Biochemist: The target is Ribonuclease P protein component 4: MRYGIKRKKEKQGSIARERIEKLFIEAEKAFPKEPALSKRYVELARKISTRTNTAIPRSLKGKFCKKCNAFLVSGKNARARTRAGKIISTCLECGSIRVVPFVKEKKDKIRKAR

The starting minibinder is: EEIERKFEELLEKAKEEGNPEEVIEKFEKFFKKLKEENPELEEPIEELIDILEILEEEGEDPKEIIEIMELAFRAIIKQ

The predicted pose of the binder on its target:
Amino acid sequence: MRYGIKRKKEKQGSIARERIEKLFIEAEKAFPKEPALSKRYVELARKISTRTNTAIPRSLKGKFCKKCNAFLVSGKNARARTRAGKIISTCLECGSIRVVPFVKEKKDKIRKAR
Amino acid sequence: EEIERKFEELLEKAKEEGNPEEVIEKFEKFFKKLKEENPELEEPIEELIDILEILEEEGEDPKEIIEIMELAFRAIIKQ
Repeated sequence: MRYGIKRKKEKQGSIARERIEKLFIEAEKAFPKEPALSKRYVELARKISTRTNTAIPRSLKGKFCKKCNAFLVSGKNARARTRAGKIISTCLECGSIRVVPFVKEKKDKIRKAR
Repeated sequence: EEIERKFEELLEKAKEEGNPEEVIEKFEKFFKKLKEENPELEEPIEELIDILEILEEEGEDPKEIIEIMELAFRAIIKQ
């Protein structure tokens, strides 16, 4: 048995990604009533990601604190702002700050070149 | 009230297990019975079962499984 087809089949048949996504859905649902549970769900999703070498989707990376595993809800336990082409996210649970720059210029070049 | 008391008894029994697979089975049997006795709770119970399925594959520590299921029960069933 070869490992050579795993990249395509893992992407198509990746149960891990589906479970990561479900855990984030459940974390969002749990946050109002049991914030501790939402944190546990984030922890589980990260365990799955590490165990299966499956990246957490970029759309979800802003929804949790990498330092303390808190599920982040803007206006409640997190603050998110955009400044100078960057997204600045602060976890109010532990004070961690996360800065994510935009690359808008690069995306436009790719489209126009075709 | 009565459901919460039965759940607390389940938690005590599950804490005596050192085997995550047997902990999972106890919760699974409990939720199946709870659904039969309380058809109006089918959707919340199915949500609990979904979480249990993930823990069956990823859970290594019976105490962590019990903690998560306790929190989930309170968040989803609540009173």

Structural biologist: All structures and outcomes here come from a computer model's assessment of the interface, not from measurement.

Biochemist: What does p.Glu47Ser do in the binder's third helix?

Structural biologist: It comes out far ahead in the prediction and becomes the baseline. Glu47 forms a salt bridge with target Lys29 but presses against the like-charged target Glu26. Serine hydrogen-bonds to both, probably relieving that repulsion, while binder Glu43 takes over the bridge to Lys29. Binder Lys78 also gains contact with target Lys33.

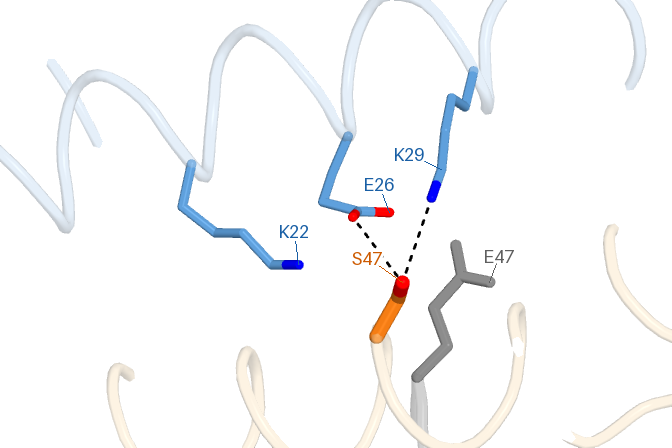
Binder mutation p.Glu47Ser beside target Lys22, Glu26 and Lys29, with the old side chain gray, the new one orange and target residues blue. The close-ups each come from a single predicted structure, whose polar contacts are dashed; the text counts only contacts that most of the models share.

Biochemist: And p.Leu55Ile, further along that helix?

Structural biologist: It ranks about level, so the baseline stays. Both isomers only graze target Leu44, which may explain why moving the branch matters little.

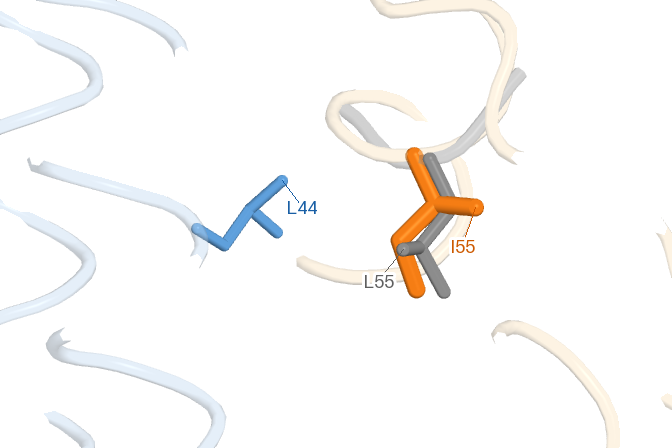
Binder p.Leu55Ile near target Leu44.

Biochemist: What about p.Lys33Met in the binder's second helix?

Structural biologist: The prediction hardly moves, and the mutation is set aside. Neither side chain keeps any lasting contact with the target.

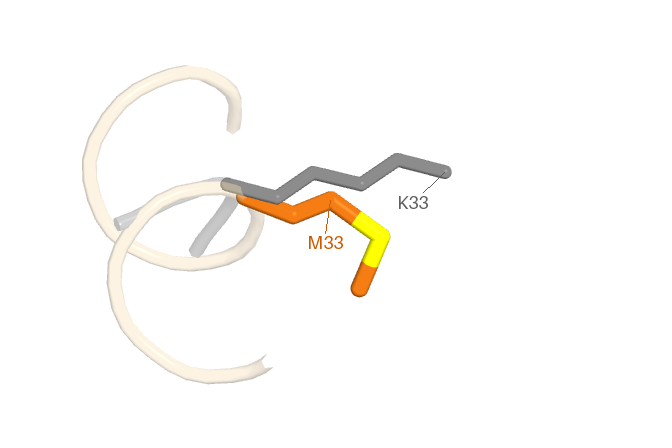
Binder p.Lys33Met, with no target residue close enough to draw.

Biochemist: How does p.Leu48Tyr in helix 3 fare with p.Glu60Asn in the following loop?

Structural biologist: The pair ranks lower than the baseline. Leucine brushes target Tyr41, and the larger tyrosine adds only a glancing touch on target Leu37. Neutral Asn60 gives up a salt bridge to target Lys47 and most of its contact with target Leu44. Binder Glu64 also loses its bridge to target Arg40. The two mutations' effects can't be separated here.

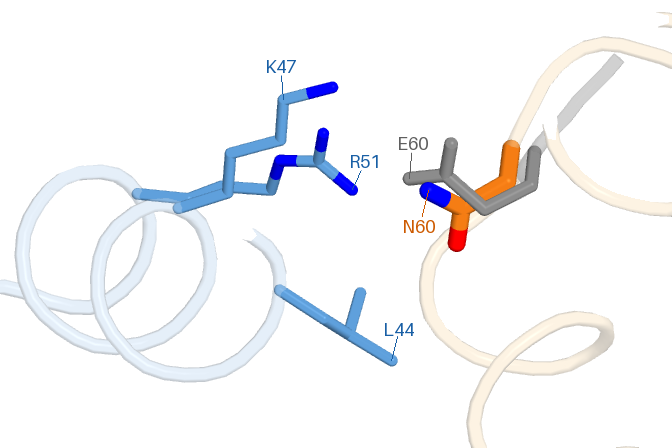
Binder p.Glu60Asn near target Leu44, Lys47 and Arg51.

Biochemist: What happens with p.Ile54Ala in helix 3 plus p.Ala75Gly in helix 4?

Structural biologist: Together they are predicted to diminish binding sharply. Ile54 rests against target Arg19 and Leu23, whereas alanine scarcely reaches the target. Glycine loses Ala75's contact with target Glu34 and generally makes helices less stable. Lost packing is a plausible cause, though either site could be responsible.

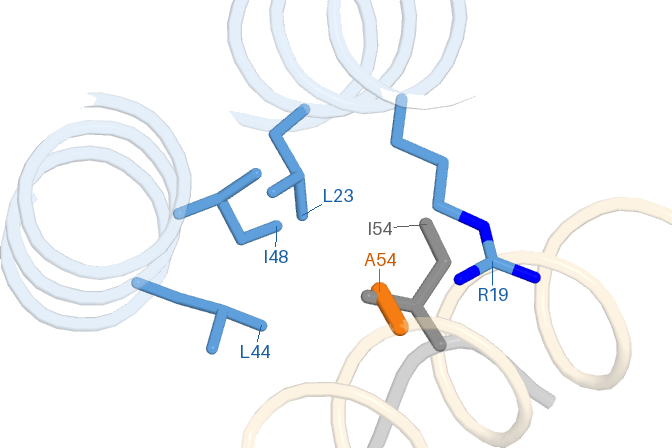
Binder p.Ile54Ala near target Arg19, Leu23, Leu44 and Ile48.

Biochemist: And p.Ile51Leu, in the middle of helix 3?

Structural biologist: That variant ranks far worse. Isoleucine fits against target Glu26 and Tyr41, while leucine keeps only Tyr41. Binder Ser47 loses its hydrogen bond to Glu26, and binder Glu43 its bridge to target Lys29. The side chains are the same size, so shape seems to matter here.

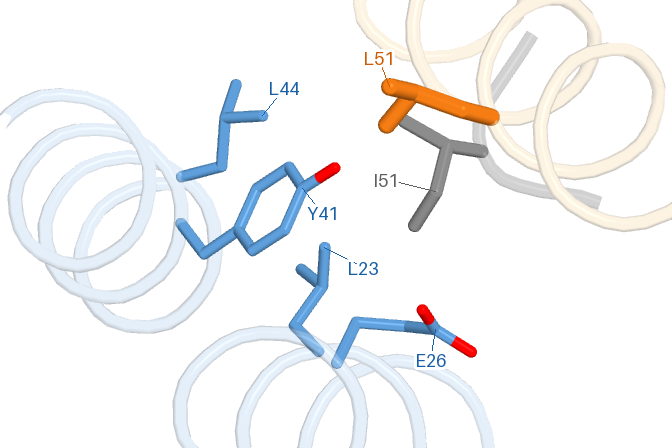
Binder p.Ile51Leu near target Leu23, Glu26, Tyr41 and Leu44.

Biochemist: What does p.Glu64Asp do in helix 4?

Structural biologist: It ranks much the same and isn't kept. The shorter acid still forms a salt bridge with target Arg40.

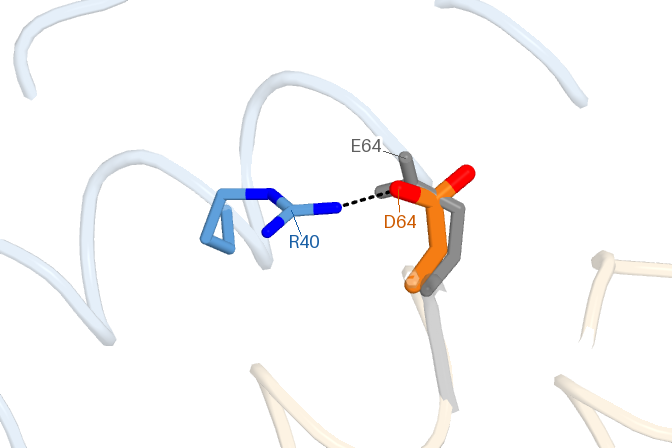
Binder p.Glu64Asp beside target Arg40.

Biochemist: How about p.Leu55Asn with p.Glu67Asp, in helices 3 and 4?

Structural biologist: This variant comes out behind in the prediction. Asn55 skims target Leu44 as leucine does, and Asp67 keeps the bridge to target Arg40 while also packing against it. The contacts don't explain the drop, although both new residues generally suit helices less well.

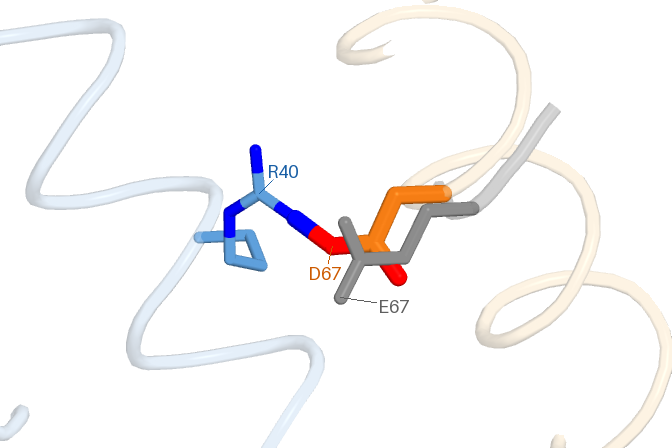
Binder p.Glu67Asp beside target Arg40.

Biochemist: And p.Leu55Phe?

Structural biologist: It ranks worse. The ring sits more fully against target Leu44 than leucine does, while distant binder Lys78 stops packing against target Lys33. The bulk may shift the fit; closer local contact doesn't guarantee a better prediction.

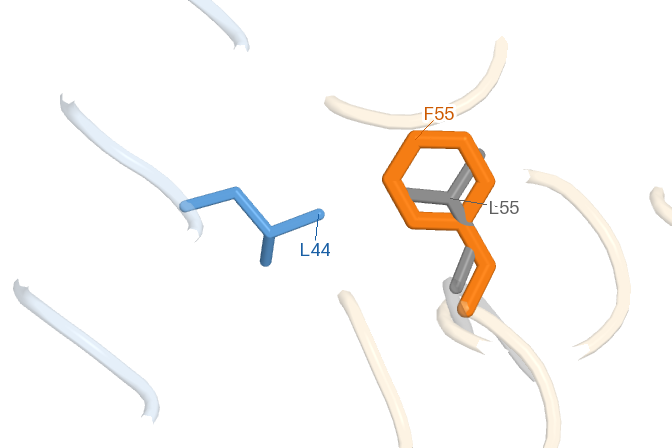
Binder p.Leu55Phe near target Leu44.

Biochemist: What comes of p.Ile54Val with p.Glu64Arg?

Structural biologist: They finish roughly even with the baseline, which stands. Valine holds on to target Arg19 and trades target Leu23 for Leu44. Arg64 now faces a like charge in target Arg40 but finds a salt bridge with the target's Glu43, which may compensate.

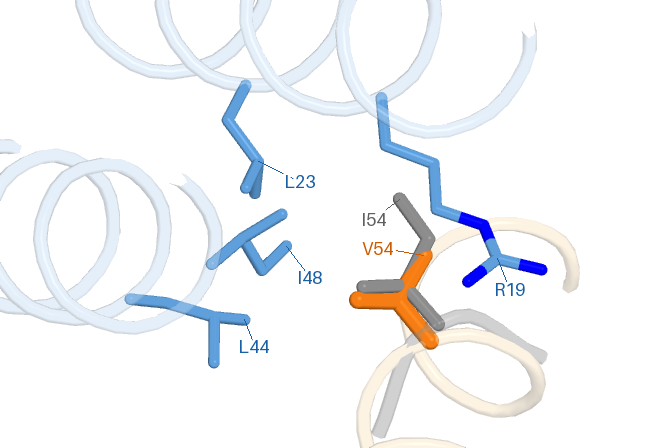
Binder p.Ile54Val near target Arg19, Leu23, Leu44 and Ile48.

Biochemist: What about p.Glu57Gln, late in helix 3?

Structural biologist: Predicted binding is essentially unchanged, so Glu57 stays. Glutamine still lies against target Arg19 and replaces the salt bridge with a hydrogen bond, suggesting the charge is dispensable.

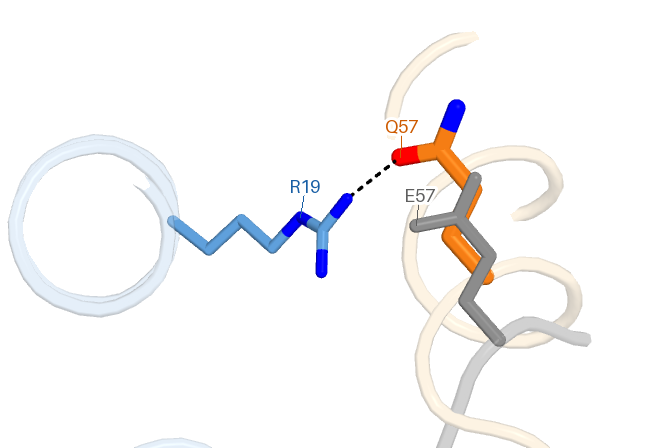
Binder p.Glu57Gln beside target Arg19.

Biochemist: And p.Ala75Met?

Structural biologist: It ranks about the same and isn't adopted. Alanine touches only target Glu34, and methionine extends to target Ala30 and Leu37 too. There is apparently room for a larger residue, though this flexible chain brings no clear gain.

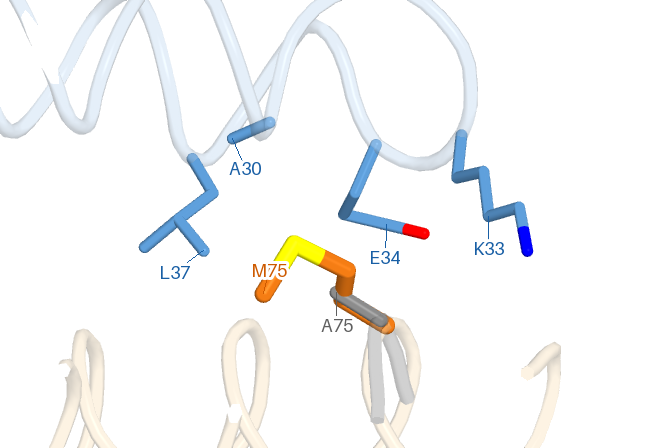
Binder p.Ala75Met near target Ala30, Lys33, Glu34 and Leu37.

Biochemist: How does p.Ser47Met with p.Glu64Ile turn out?

Structural biologist: It falls far behind in the prediction, and the model can't place the binder reliably, so the new contacts are unknown. Methionine can't reproduce serine's hydrogen bonds to target Glu26 and Lys29, nor can isoleucine bridge to target Arg40. Either change could contribute.

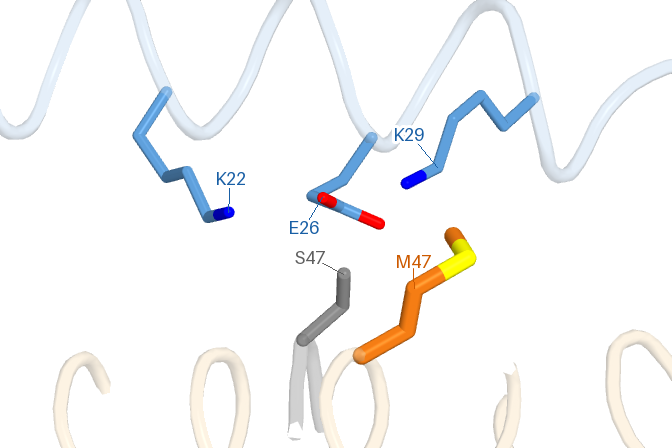
Binder p.Ser47Met near target Lys22, Glu26 and Lys29, with the variant laid onto the earlier design's pose.

Biochemist: What does p.Glu64Ala do alone?

Structural biologist: It ties, more or less, and the baseline holds. Alanine loses the bridge and hardly reaches target Arg40, which binder Glu67 also pairs with. Losing this bridge therefore seems insufficient to explain the previous variant's drop.

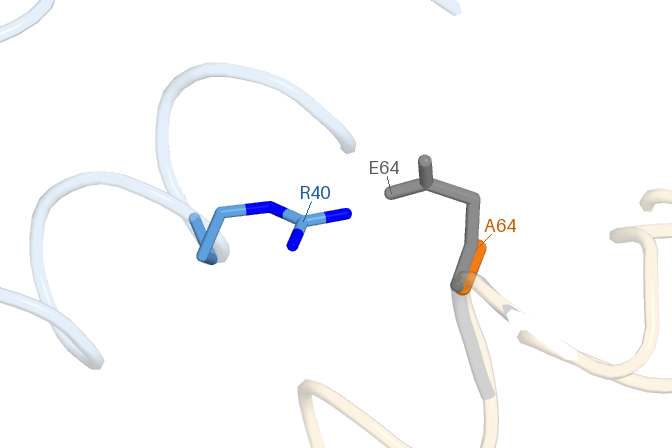
Binder p.Glu64Ala beside target Arg40.

Biochemist: And p.Glu60Ser, in the loop?

Structural biologist: It makes little difference to the ranking and isn't retained. Serine lets go of target Leu44 and Lys47, but binder Glu64 picks up the bridge to Lys47, perhaps covering the loss.

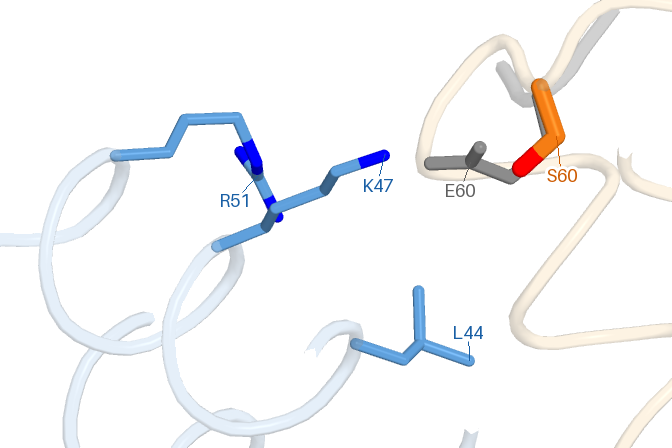
Binder p.Glu60Ser near target Leu44, Lys47 and Arg51.

Biochemist: What about p.Glu36Arg in helix 2 with p.Ala75Tyr?

Structural biologist: The pair is predicted to boost binding, and both mutations enter the baseline. Position 36 has no stable target contact before or after. Tyrosine spreads from target Glu34 across Lys29, Ala30 and Leu37, and binder Lys78 gains a backbone hydrogen bond to target Lys33. A broad, rigid ring may fill this patch better than methionine, but no variant isolates it from the charge reversal at 36.

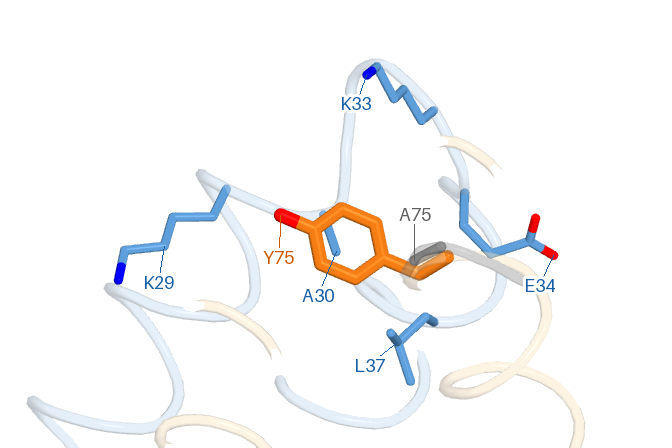
Binder p.Ala75Tyr near target Lys29, Ala30, Lys33, Glu34 and Leu37.

Biochemist: How does p.Ser47Arg with p.Glu64Thr compare?

Structural biologist: It ranks far below the new baseline. Arginine replaces serine's hydrogen bond to target Glu26 with a salt bridge, but brings positive charge close to target Lys29, which loses its bridge to binder Glu43. Thr64 gives up the bridge to target Arg40.

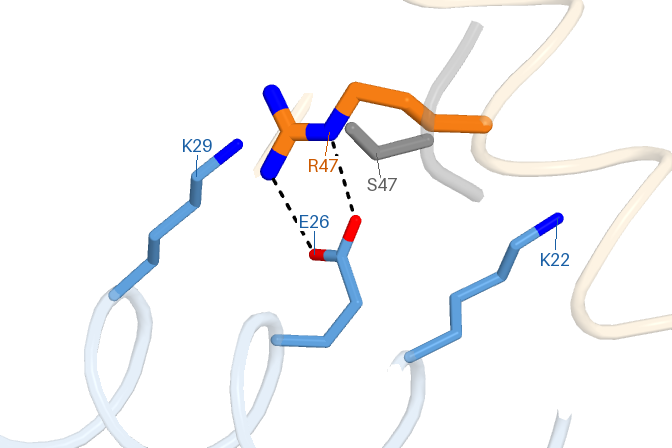
Binder p.Ser47Arg, from the double variant, near target Lys22, Glu26 and Lys29.

Biochemist: And p.Ser47Arg by itself?

Structural biologist: It also ranks far worse, so arginine alone suffices for a large drop. It again pairs with target Glu26 while approaching target Lys29, and binder Glu43 again loses its bridge. With opposite charges side by side on the target, a long charged residue of either sign seems to attract one and repel the other.

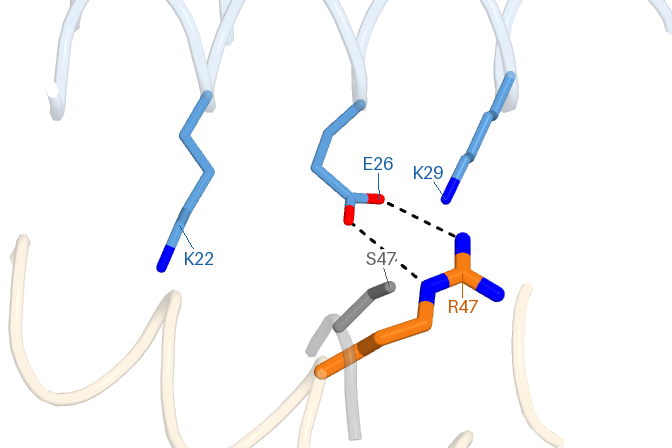
Binder p.Ser47Arg alone, near target Lys22, Glu26 and Lys29.

Biochemist: Which design is best overall?

Structural biologist: The one carrying p.Glu36Arg, p.Glu47Ser and p.Ala75Tyr. It ranks far above the start, with a confidently predicted interface.

Its sequence is: EEIERKFEELLEKAKEEGNPEEVIEKFEKFFKKLKRENPELEEPIESLIDILEILEEEGEDPKEIIEIMELAFRYIIKQ

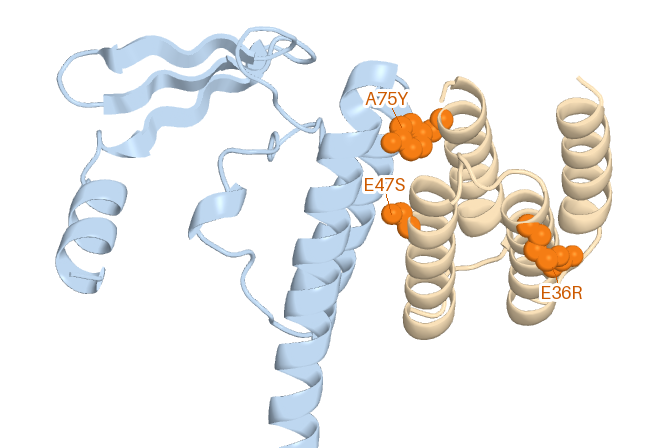
The whole final complex, with the target pale blue, the binder pale orange and side chains differing from the start as orange spheres.

Biochemist: What does this target want from a binder?

Structural biologist: The predictions favor a small, neutral hydrogen-bonding residue at binder position 47, facing target Glu26 and Lys29, and isoleucine at 51 against target Glu26 and Tyr41. They appear to prefer a branched hydrophobic residue at 54, leucine or isoleucine at 55, and probably tyrosine at 75. Binder Leu71 and Ala72 add packing on target Leu37.

Binder acids meet the target's positive charges: Glu43 pairs with Lys29, Asp50 with Lys22, Glu58 with Arg19 and Arg51, and Glu67 with Arg40. Those at binder positions 57, 60 and 64 look individually replaceable. The predictions argue against long charged residues at 47, leucine at 51, phenylalanine at 55, and shrinking 54 to alanine and 75 to glycine together.